# Side-chain swaps in an antibody Fv modelled against thiamine biosynthesis protein S

The target is thiamine biosynthesis protein S from Rhodymeniophycidae: MKYNIVFVNGQAFNCYQSMCLKDLLIYLNFDTNLVAVEYNKEIINSSFFDAVILKSQDCIEVITIAGGG

The starting Fv, numbered sequentially along each chain, is: VH: QVQLVQSGAEVKKPGASVKVSCKASGYTLDDDTISWVRQAPGQGIEWMGWIIPDEDFTNYAQKVQGRVTMTTDRSTSTAYMDLRSLRSDDTAVYYCARGKYELAPFTRAFFYIDVWGQGTTVTVSS VL: DVVMTQSPLSLPVTLGQPASISCRSSQSLQFQNSPSSLNWFQQRPGQSPRRLIYKVSERASGVPDRFSGSGSGTDFTLKISRVEAEDVGFYYCMQSFQLPFTFGGGTKVEIK

Backbone model:
């Protein structure tokens, strides 16, 4: 089984090949409805979280959006 | 057997740039990291950043972000660190170091450094 | 950034006696139940640093068993059970838990 090294908020994780961004966010206990994500320095709309397939050395910055309006 | 051999000492004035080389022998630069660290006189060790040669991915420490560029030339198995807009507090011994992440089942990945270059003294003075 | 604090700054020891070096991080270096991401390096006089211990307690190849590491979370210790003359130099902890990696300030071990 092959693994990729990805970075989330500067921390390195071994991820399964073909793992999507949404699965990683859930594993790390982020509420995918309440985060802003910068994937390799580009903002990613939450509708793409399950379409982004993680690759080795991906750099992901996750910011929890404060609640409400 | 595995060695990282760095370029010689440099003396620079404030505002100048320095480019330190780090030649690998006994292995081929690939997806292992090359980290750059520095040690100011009488001070501890500061991590400046790293490059992954295979994909030219870099990560720079915020303190040097915007002033540093790390590159590799895989045809000569050489890594480079270019530090611009030098200040007197950039005076240090600069080391390159090979680093690795352990591959493992989905979990936290662990980083370690296993080989260090001999160091390059950079002196920045008026 | 994670701040790494070492103590003591200077550690004079008698040959054959034990030595102990403390390293503390400003935040936990542990993710869930995995080992803490804490490393130790040795820098002998006039030399580059060399790897000593990683993952808190795992000695690098070729490192004598008189060196041991322990701790978890935020508090870590390097011990030398019987100091030898070749152990003189600086010792540094480094966290590799998150970028940027950061080092402790170092501990100078010398024979008195």
């Amino acid at each position: 089984m092959k693994y990729n090294i990805v970075f989330v908020n500067g921390q390195a994780f071994n991820c399964y090949q073909s793992m999507c961004l949404k699965d990683l966010l859930i594993y790390l206990n982020f509420d995918t409805n309440l985060v802003a994500v910068e994937y390799n320095k580009e903002i990613i709309n939450s509708s793409f979280f399950d379409a982004v397939i993680l690759k080795s050395q991906d750099c992901i910055e996750v910011i929890t959006i404060a609640g409400g309006g | 057997q595995v060695q990282l051999v760095q370029s010689g000492a440099e003396v620079k004035k404030p505002g100048a740039s320095v480019k330190v080389s780090c030649k690998a022998s006994g292995y081929t630069l690939d997806d292992d990291t090359i980290s750059w660290v520095r040690q100011a006189p009488g001070q501890g060790i500061e991590w400046m950043g790293w490059i992954i040669p295979d994909e030219d991915f870099t990560n720079y420490a915020q303190k040097v972000q915007g002033r540093v560029t790390m590159t590799t030339d895989r045809s000569t198995s050489t890594a480079y660190m270019d530090l611009r807009s030098l200040r007197s507090d950039d005076t240090a011994v600069y080391y390159c170091a090979r680093g690795k992440y352990e591959l493992a089942p989905f979990t936290r990945a662990f980083f370690y450094i296993d080989v260090w270059g001999q160091g390059t003294t950079v002196t920045v003075s008026s | 950034d994670v701040v790494m604090t070492q103590s003591p700054l200077s550690l004079p020891v008698t040959l054959g006696q034990p030595a102990s070096i403390s390293c503390r991080s400003s935040q936990s270096l542990q993710f869930q139940n995995s080992p803490s991401s804490l490393n130790w390096f040795q820098q002998r006089p006039g030399q580059s640093p060399r790897r000593l211990i990683y993952k808190v307690s795992e000695r690098a190849s070729g490192v004598p068993d008189r060196f041991s590491g322990s701790g978890s979370g935020t508090d870590f210790t390097l011990k030398i059970s019987r100091v030898e003359a070749e152990d003189v130099g600086f010792y540094y902890c480094m966290q590799s838990f998150q970028l940027p990696f950061t080092f402790g300030g170092g501990t100078k071990v010398e024979i008195k």

All structures and outcomes here are computed predictions, and none has been confirmed by experiment.

## Trial 1

Should heavy Pro105 be swapped to Trp, light Phe31 to Met and light Gln98 to His, recognition of the target is predicted to deteriorate. Neither this variant nor the starting design docks reliably, so contacts cannot explain the difference. The starting design remains the baseline.

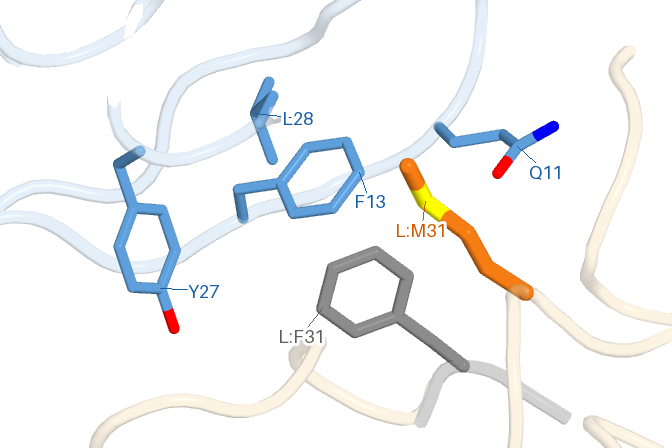
Light Phe31 to Met with target Gln11, Phe13, Tyr27 and Leu28; the old side chain is gray, the new one orange and the target's residues blue. Here and below, any dashes link polar atoms that lie close in one sampled model; some don't hold up in repeat predictions, and the text doesn't count them.

## Trial 2

Swapping heavy Ala104 to Ser and light Phe31 to Ser would make predicted binding weaker. Both swaps replace a nonpolar side chain with a small polar one, but the model again settles on no binding position that could suggest a cause. Neither is kept.

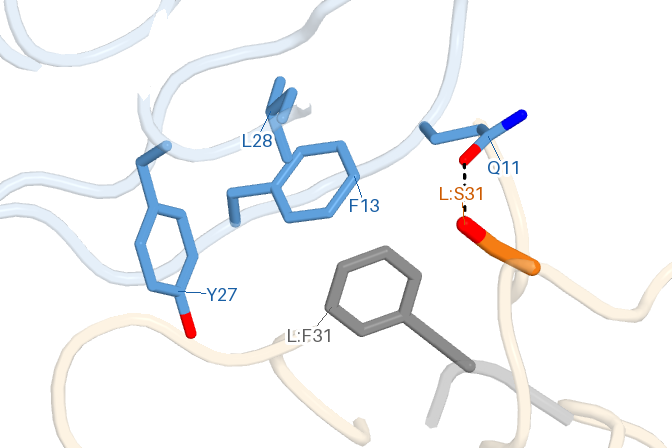
Light Phe31 to Ser with target Gln11, Phe13, Tyr27 and Leu28.

## Trial 3

When heavy Leu103 to Lys and light Gln32 to Arg are modelled, the complex is greatly stabilized. A defined interface appears, in which light Arg32, in CDR-L1, hydrogen-bonds to the backbone of target Tyr27. Heavy Lys103, in CDR-H3, makes no consistent contact. Arginine's reach may help anchor the light chain, although the swaps cannot be credited separately. Both enter the baseline.

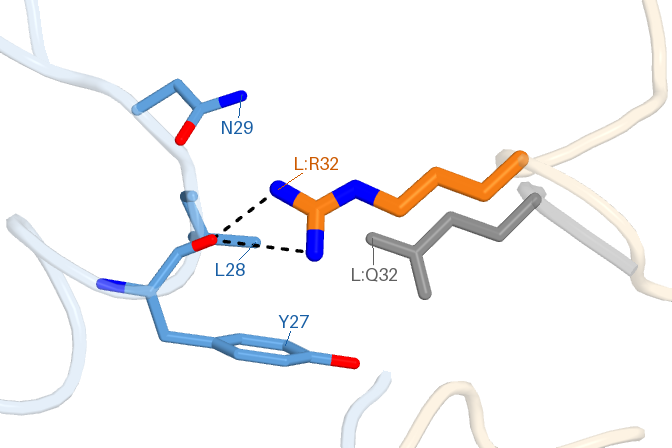
Light Gln32 to Arg with target Tyr27, Leu28 and Asn29.

## Trial 4

Predicted engagement by the variant carrying heavy Phe57 to Trp and light Phe31 to Met wanes sharply. In the baseline, heavy Phe57 of CDR-H2 rests against target Gln57 and Cys59, while light Phe31 meets a hydrophobic patch of target Phe13, Tyr27 and Leu28. The variant no longer docks reliably. Tryptophan may be too bulky, or methionine a poor substitute for a flat ring. The baseline stands.

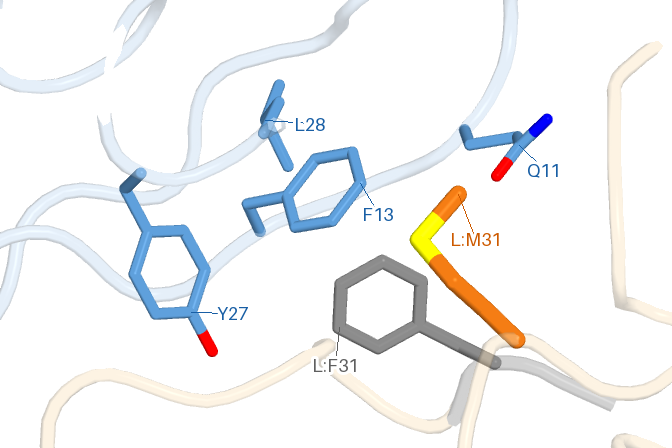
Light Phe31 to Met with target Gln11, Phe13, Tyr27 and Leu28.

## Trial 5

Should heavy Glu55 become Pro, heavy Tyr101 become Arg and heavy Thr107 become Ser, predicted recognition will deteriorate. Tyr101 covers target Ile5, Phe7 and Ala12; arginine keeps only Ile5, while hydrogen-bonding to target Asn14 and the Tyr3 backbone. Heavy position 55 remains peripheral, Ser107 adds a bond to target Asn14, and heavy Phe111 gains contact with target Ile5 and Ala12. These gains perhaps fail to repay the loss of a ring on a nonpolar surface. The swaps are discarded.

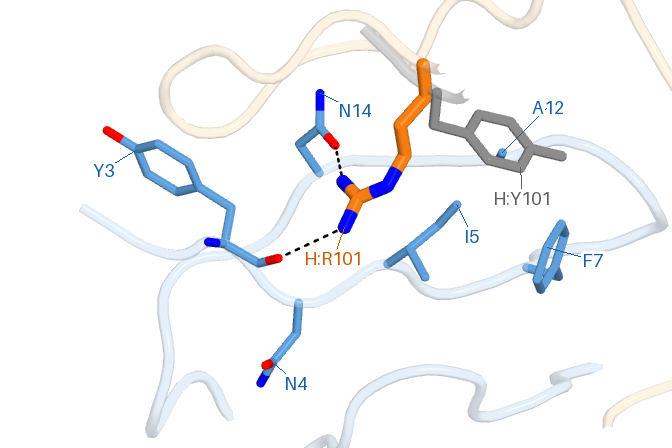
Heavy Tyr101 to Arg with target Tyr3, Asn4, Ile5, Phe7, Ala12 and Asn14.

## Trial 6

Swapping heavy Thr107 to Gly and light Phe97 to Tyr would make predicted binding much stronger. The contacts do not explain why. Heavy position 107 keeps its backbone bond with target Asn14, and light position 97, in CDR-L3, still lies against target Gln11. Heavy Phe106 and Arg108 even lose their respective contacts with target Leu24 and Phe13. Glycine may let the loop bend more comfortably, and tyrosine's hydroxyl may suit a polar neighbour. Both join the baseline.

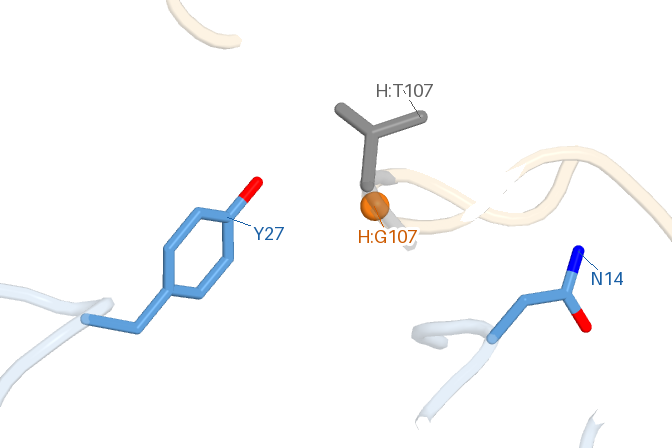
Heavy Thr107 to Gly with target Asn14 and Tyr27.

## Trial 7

When heavy Asp31 to His and heavy Gly107 to Asn are modelled, the complex is severely destabilized and loses its defined arrangement. Asp31, in CDR-H1, has no lasting target contact, whereas Gly107 pairs with the backbone of target Asn14. Crowding at position 107 is therefore the likelier, though unisolated, cause. The baseline is retained.

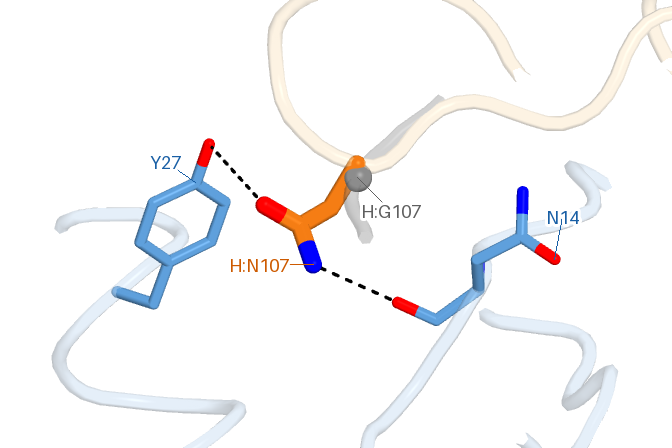
Heavy Gly107 to Asn with target Asn14 and Tyr27.

## Trial 8

With heavy Tyr101 swapped to Phe, Phe106 to Leu and Arg108 to Pro, predicted engagement intensifies. Phe101 preserves the packing on target Ile5, Phe7 and Ala12. Leu106 keeps target Tyr16, Met19 and Tyr27 but gives up Tyr3 and Cys15. Pro108 trades arginine's contact with target Gln11 for a hydrogen bond from its own backbone to target Asn14.

Nearby, heavy Ala104 now packs and bonds with target Asn14, and heavy Pro105 reaches target Tyr3, although light Gln98 loses its bond to target Gln11. Proline may hold CDR-H3 in a shape that fits this strand. All three swaps enter the baseline.

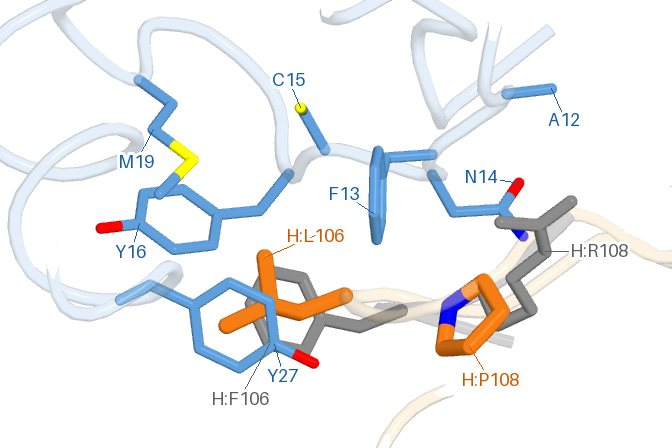
Heavy Phe106 to Leu and Arg108 to Pro with target Ala12 to Tyr16, Met19 and Tyr27.

## Trial 9

Should heavy Ala104 become Ser, Leu106 become Phe and Gly107 become Pro, predicted recognition will deteriorate steeply. Ser104 merely grazes target Tyr3 and Asn14. Phe106 gains a backbone bond to target Asn14 but loses leucine's packing, and heavy Pro105 no longer pairs with the target Tyr16 backbone. Pro107 keeps the Asn14 bond and touches target Tyr27, yet its rigid ring may distort the loop. None is adopted.

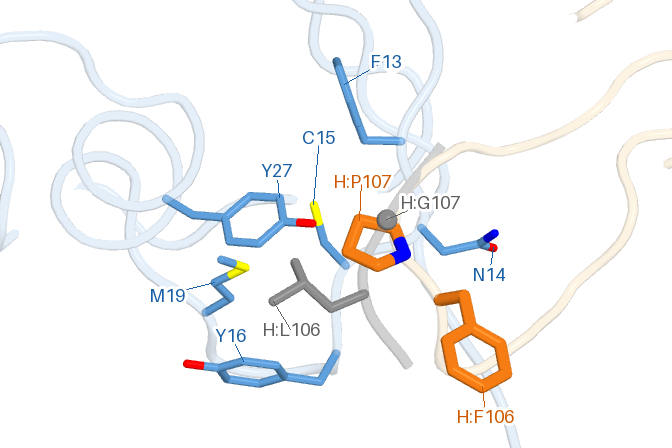
Heavy Gly107 to Pro and Leu106 to Phe with target Phe13 to Tyr16, Met19 and Tyr27.

## Trial 10

Swapping heavy Glu55 to Arg and heavy Phe57 to Leu would leave predicted binding about the same. Leucine maintains the packing on target Phe7, Gln57 and Cys59, suggesting that a ring is dispensable here. Glu55 only brushes target Gln57, whereas arginine packs against it, bonds to the target Ser56 backbone and forms a salt bridge with target Asp58. Such polar contacts may gain little if they compete with water. The baseline is unchanged.

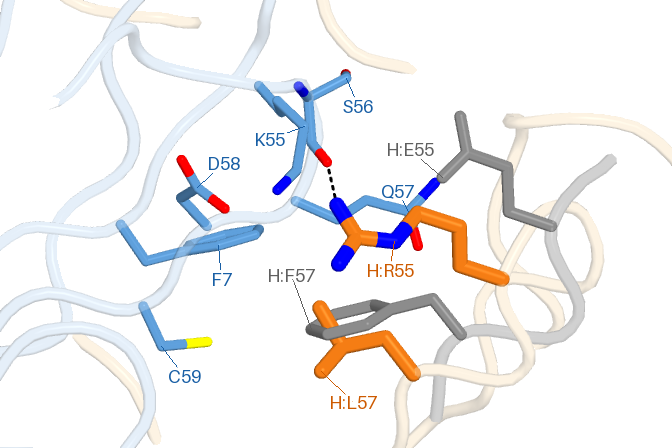
Heavy Phe57 to Leu and Glu55 to Arg with target Phe7 and Lys55 to Cys59.

## Trial 11

When heavy Pro105 to Tyr and heavy Pro108 to Val are modelled, the complex is destabilized. Tyr105 bonds through its backbone to target Asn14 but loses proline's contacts with target Tyr3 and Tyr16. Val108 only skims target Ala12 to Asn14, and heavy Ala104 loses its hold on target Asn14. Removing both prolines plausibly loosens the loop, and the baseline keeps them.

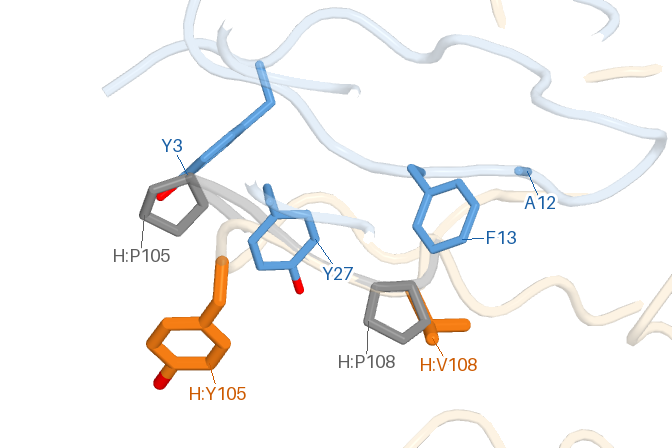
Heavy Pro105 to Tyr and Pro108 to Val with target Tyr3, Ala12, Phe13 and Tyr27.

## Trial 12

Predicted engagement by the variant carrying heavy Ala109 to Thr and light Arg32 to Ile wanes greatly. Threonine keeps alanine's contacts with target Ala12 and Phe13 but loses Ile5. Isoleucine forfeits the bond to target Tyr27 and finds no stable replacement. Heavy Pro105 also loses target Tyr3 and Tyr16. A branched side chain may displace CDR-H3, isoleucine may be too short, or both. The baseline stands.

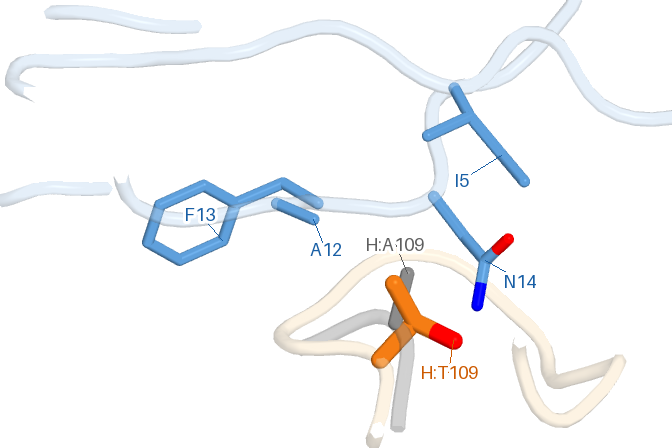
Heavy Ala109 to Thr with target Ile5, Ala12, Phe13 and Asn14.

## Trial 13

Should heavy Glu55 become Ser and light Arg32 become Trp, predicted recognition will continue essentially unaltered. Serine turns a glancing contact with target Gln57 into a hydrogen bond. Tryptophan replaces arginine's bond with packing on target Tyr27, Leu28 and Asn29, so reaching this helix end may matter more than charge. Neither swap is carried forward.

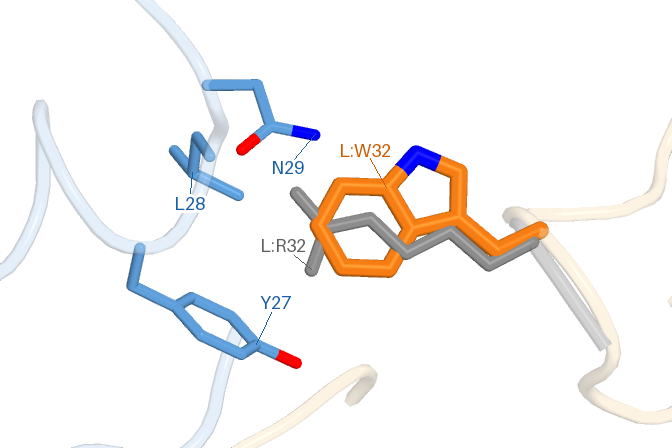
Light Arg32 to Trp with target Tyr27, Leu28 and Asn29.

## Trial 14

Swapping heavy Phe57 to Leu and heavy Leu106 to Phe would make predicted binding little different. Leu57 retains only target Gln57 this time, while Phe106 adds target Cys15 to leucine's contacts. Heavy Glu102 and Ala104 lose their interactions with target Asn14. Gains and losses may cancel, and the tolerance of Phe106 suggests that it was not by itself responsible for the decline in trial 9. The baseline is retained.

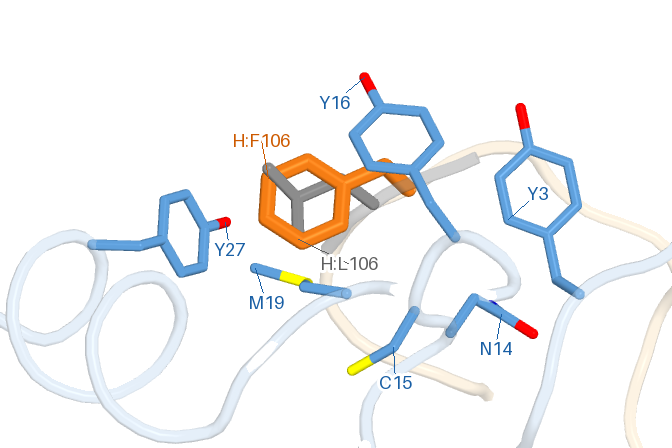
Heavy Leu106 to Phe with target Tyr3, Asn14, Cys15, Tyr16, Met19 and Tyr27.

## Trial 15

When heavy Asp31 to Thr and heavy Pro108 to Gly are modelled, the complex is strongly destabilized and reliable docking is lost. Pro108 bonds to target Asn14 in the baseline, and a second consecutive glycine may leave the loop too flexible. Asp31 lacks a consistent contact, but both variants that replace it fare badly, so an indirect role remains possible. The swaps are discarded.

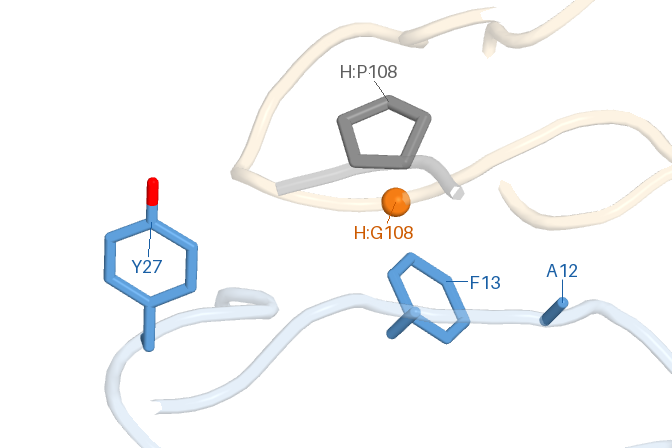
Heavy Pro108 to Gly with target Ala12, Phe13 and Tyr27.

## The best design and the target's preferences

The design from trial 8 is the best overall, with a confidently modelled interface and far stronger predicted binding than the start. It carries heavy Phe101, Lys103, Leu106, Gly107 and Pro108, together with light Arg32 and Tyr97.

Its sequence is: VH: QVQLVQSGAEVKKPGASVKVSCKASGYTLDDDTISWVRQAPGQGIEWMGWIIPDEDFTNYAQKVQGRVTMTTDRSTSTAYMDLRSLRSDDTAVYYCARGKFEKAPLGPAFFYIDVWGQGTTVTVSS VL: DVVMTQSPLSLPVTLGQPASISCRSSQSLQFRNSPSSLNWFQQRPGQSPRRLIYKVSERASGVPDRFSGSGSGTDFTLKISRVEAEDVGFYYCMQSYQLPFTFGGGTKVEIK

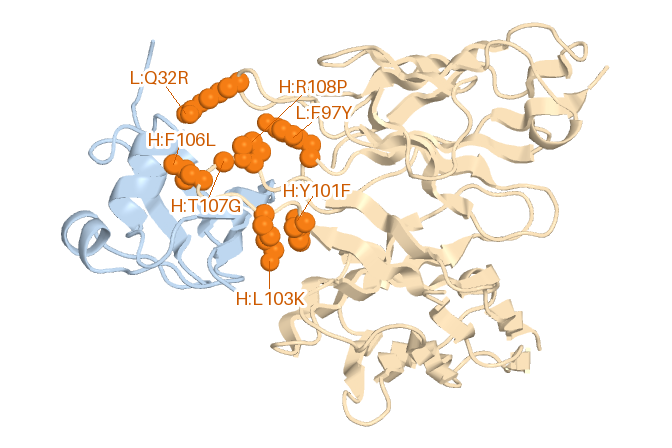
The final complex, with the target pale blue, the binder pale orange and side chains that differ from the start as orange spheres.

The predictions favor a CDR-H3 whose backbone hydrogen-bonds along target Ala12, Asn14 and Tyr16, with small residues at heavy 104, 107 and 109 and prolines at heavy 105 and 108. Hydrophobic packing surrounds these bonds: an aromatic ring at heavy 101 covers target Ile5, Phe7 and Ala12, while leucine or phenylalanine serves at heavy 106, against target Tyr16, Met19 and Tyr27, and at heavy 57, against target Gln57.

In the light chain, they favor Phe31 on target Phe13, Tyr27 and Leu28, a far-reaching Arg or Trp at position 32, and Tyr97 beside target Gln11. Extra polar contacts at heavy 55 bring no evident gain.

Because every swap was tested in combination, the warnings are provisional. The predictions discourage charge at heavy 101, tryptophan at heavy 57, larger residues at heavy 104, 107 or 109, loss of the two CDR-H3 prolines, and replacement of light Phe31.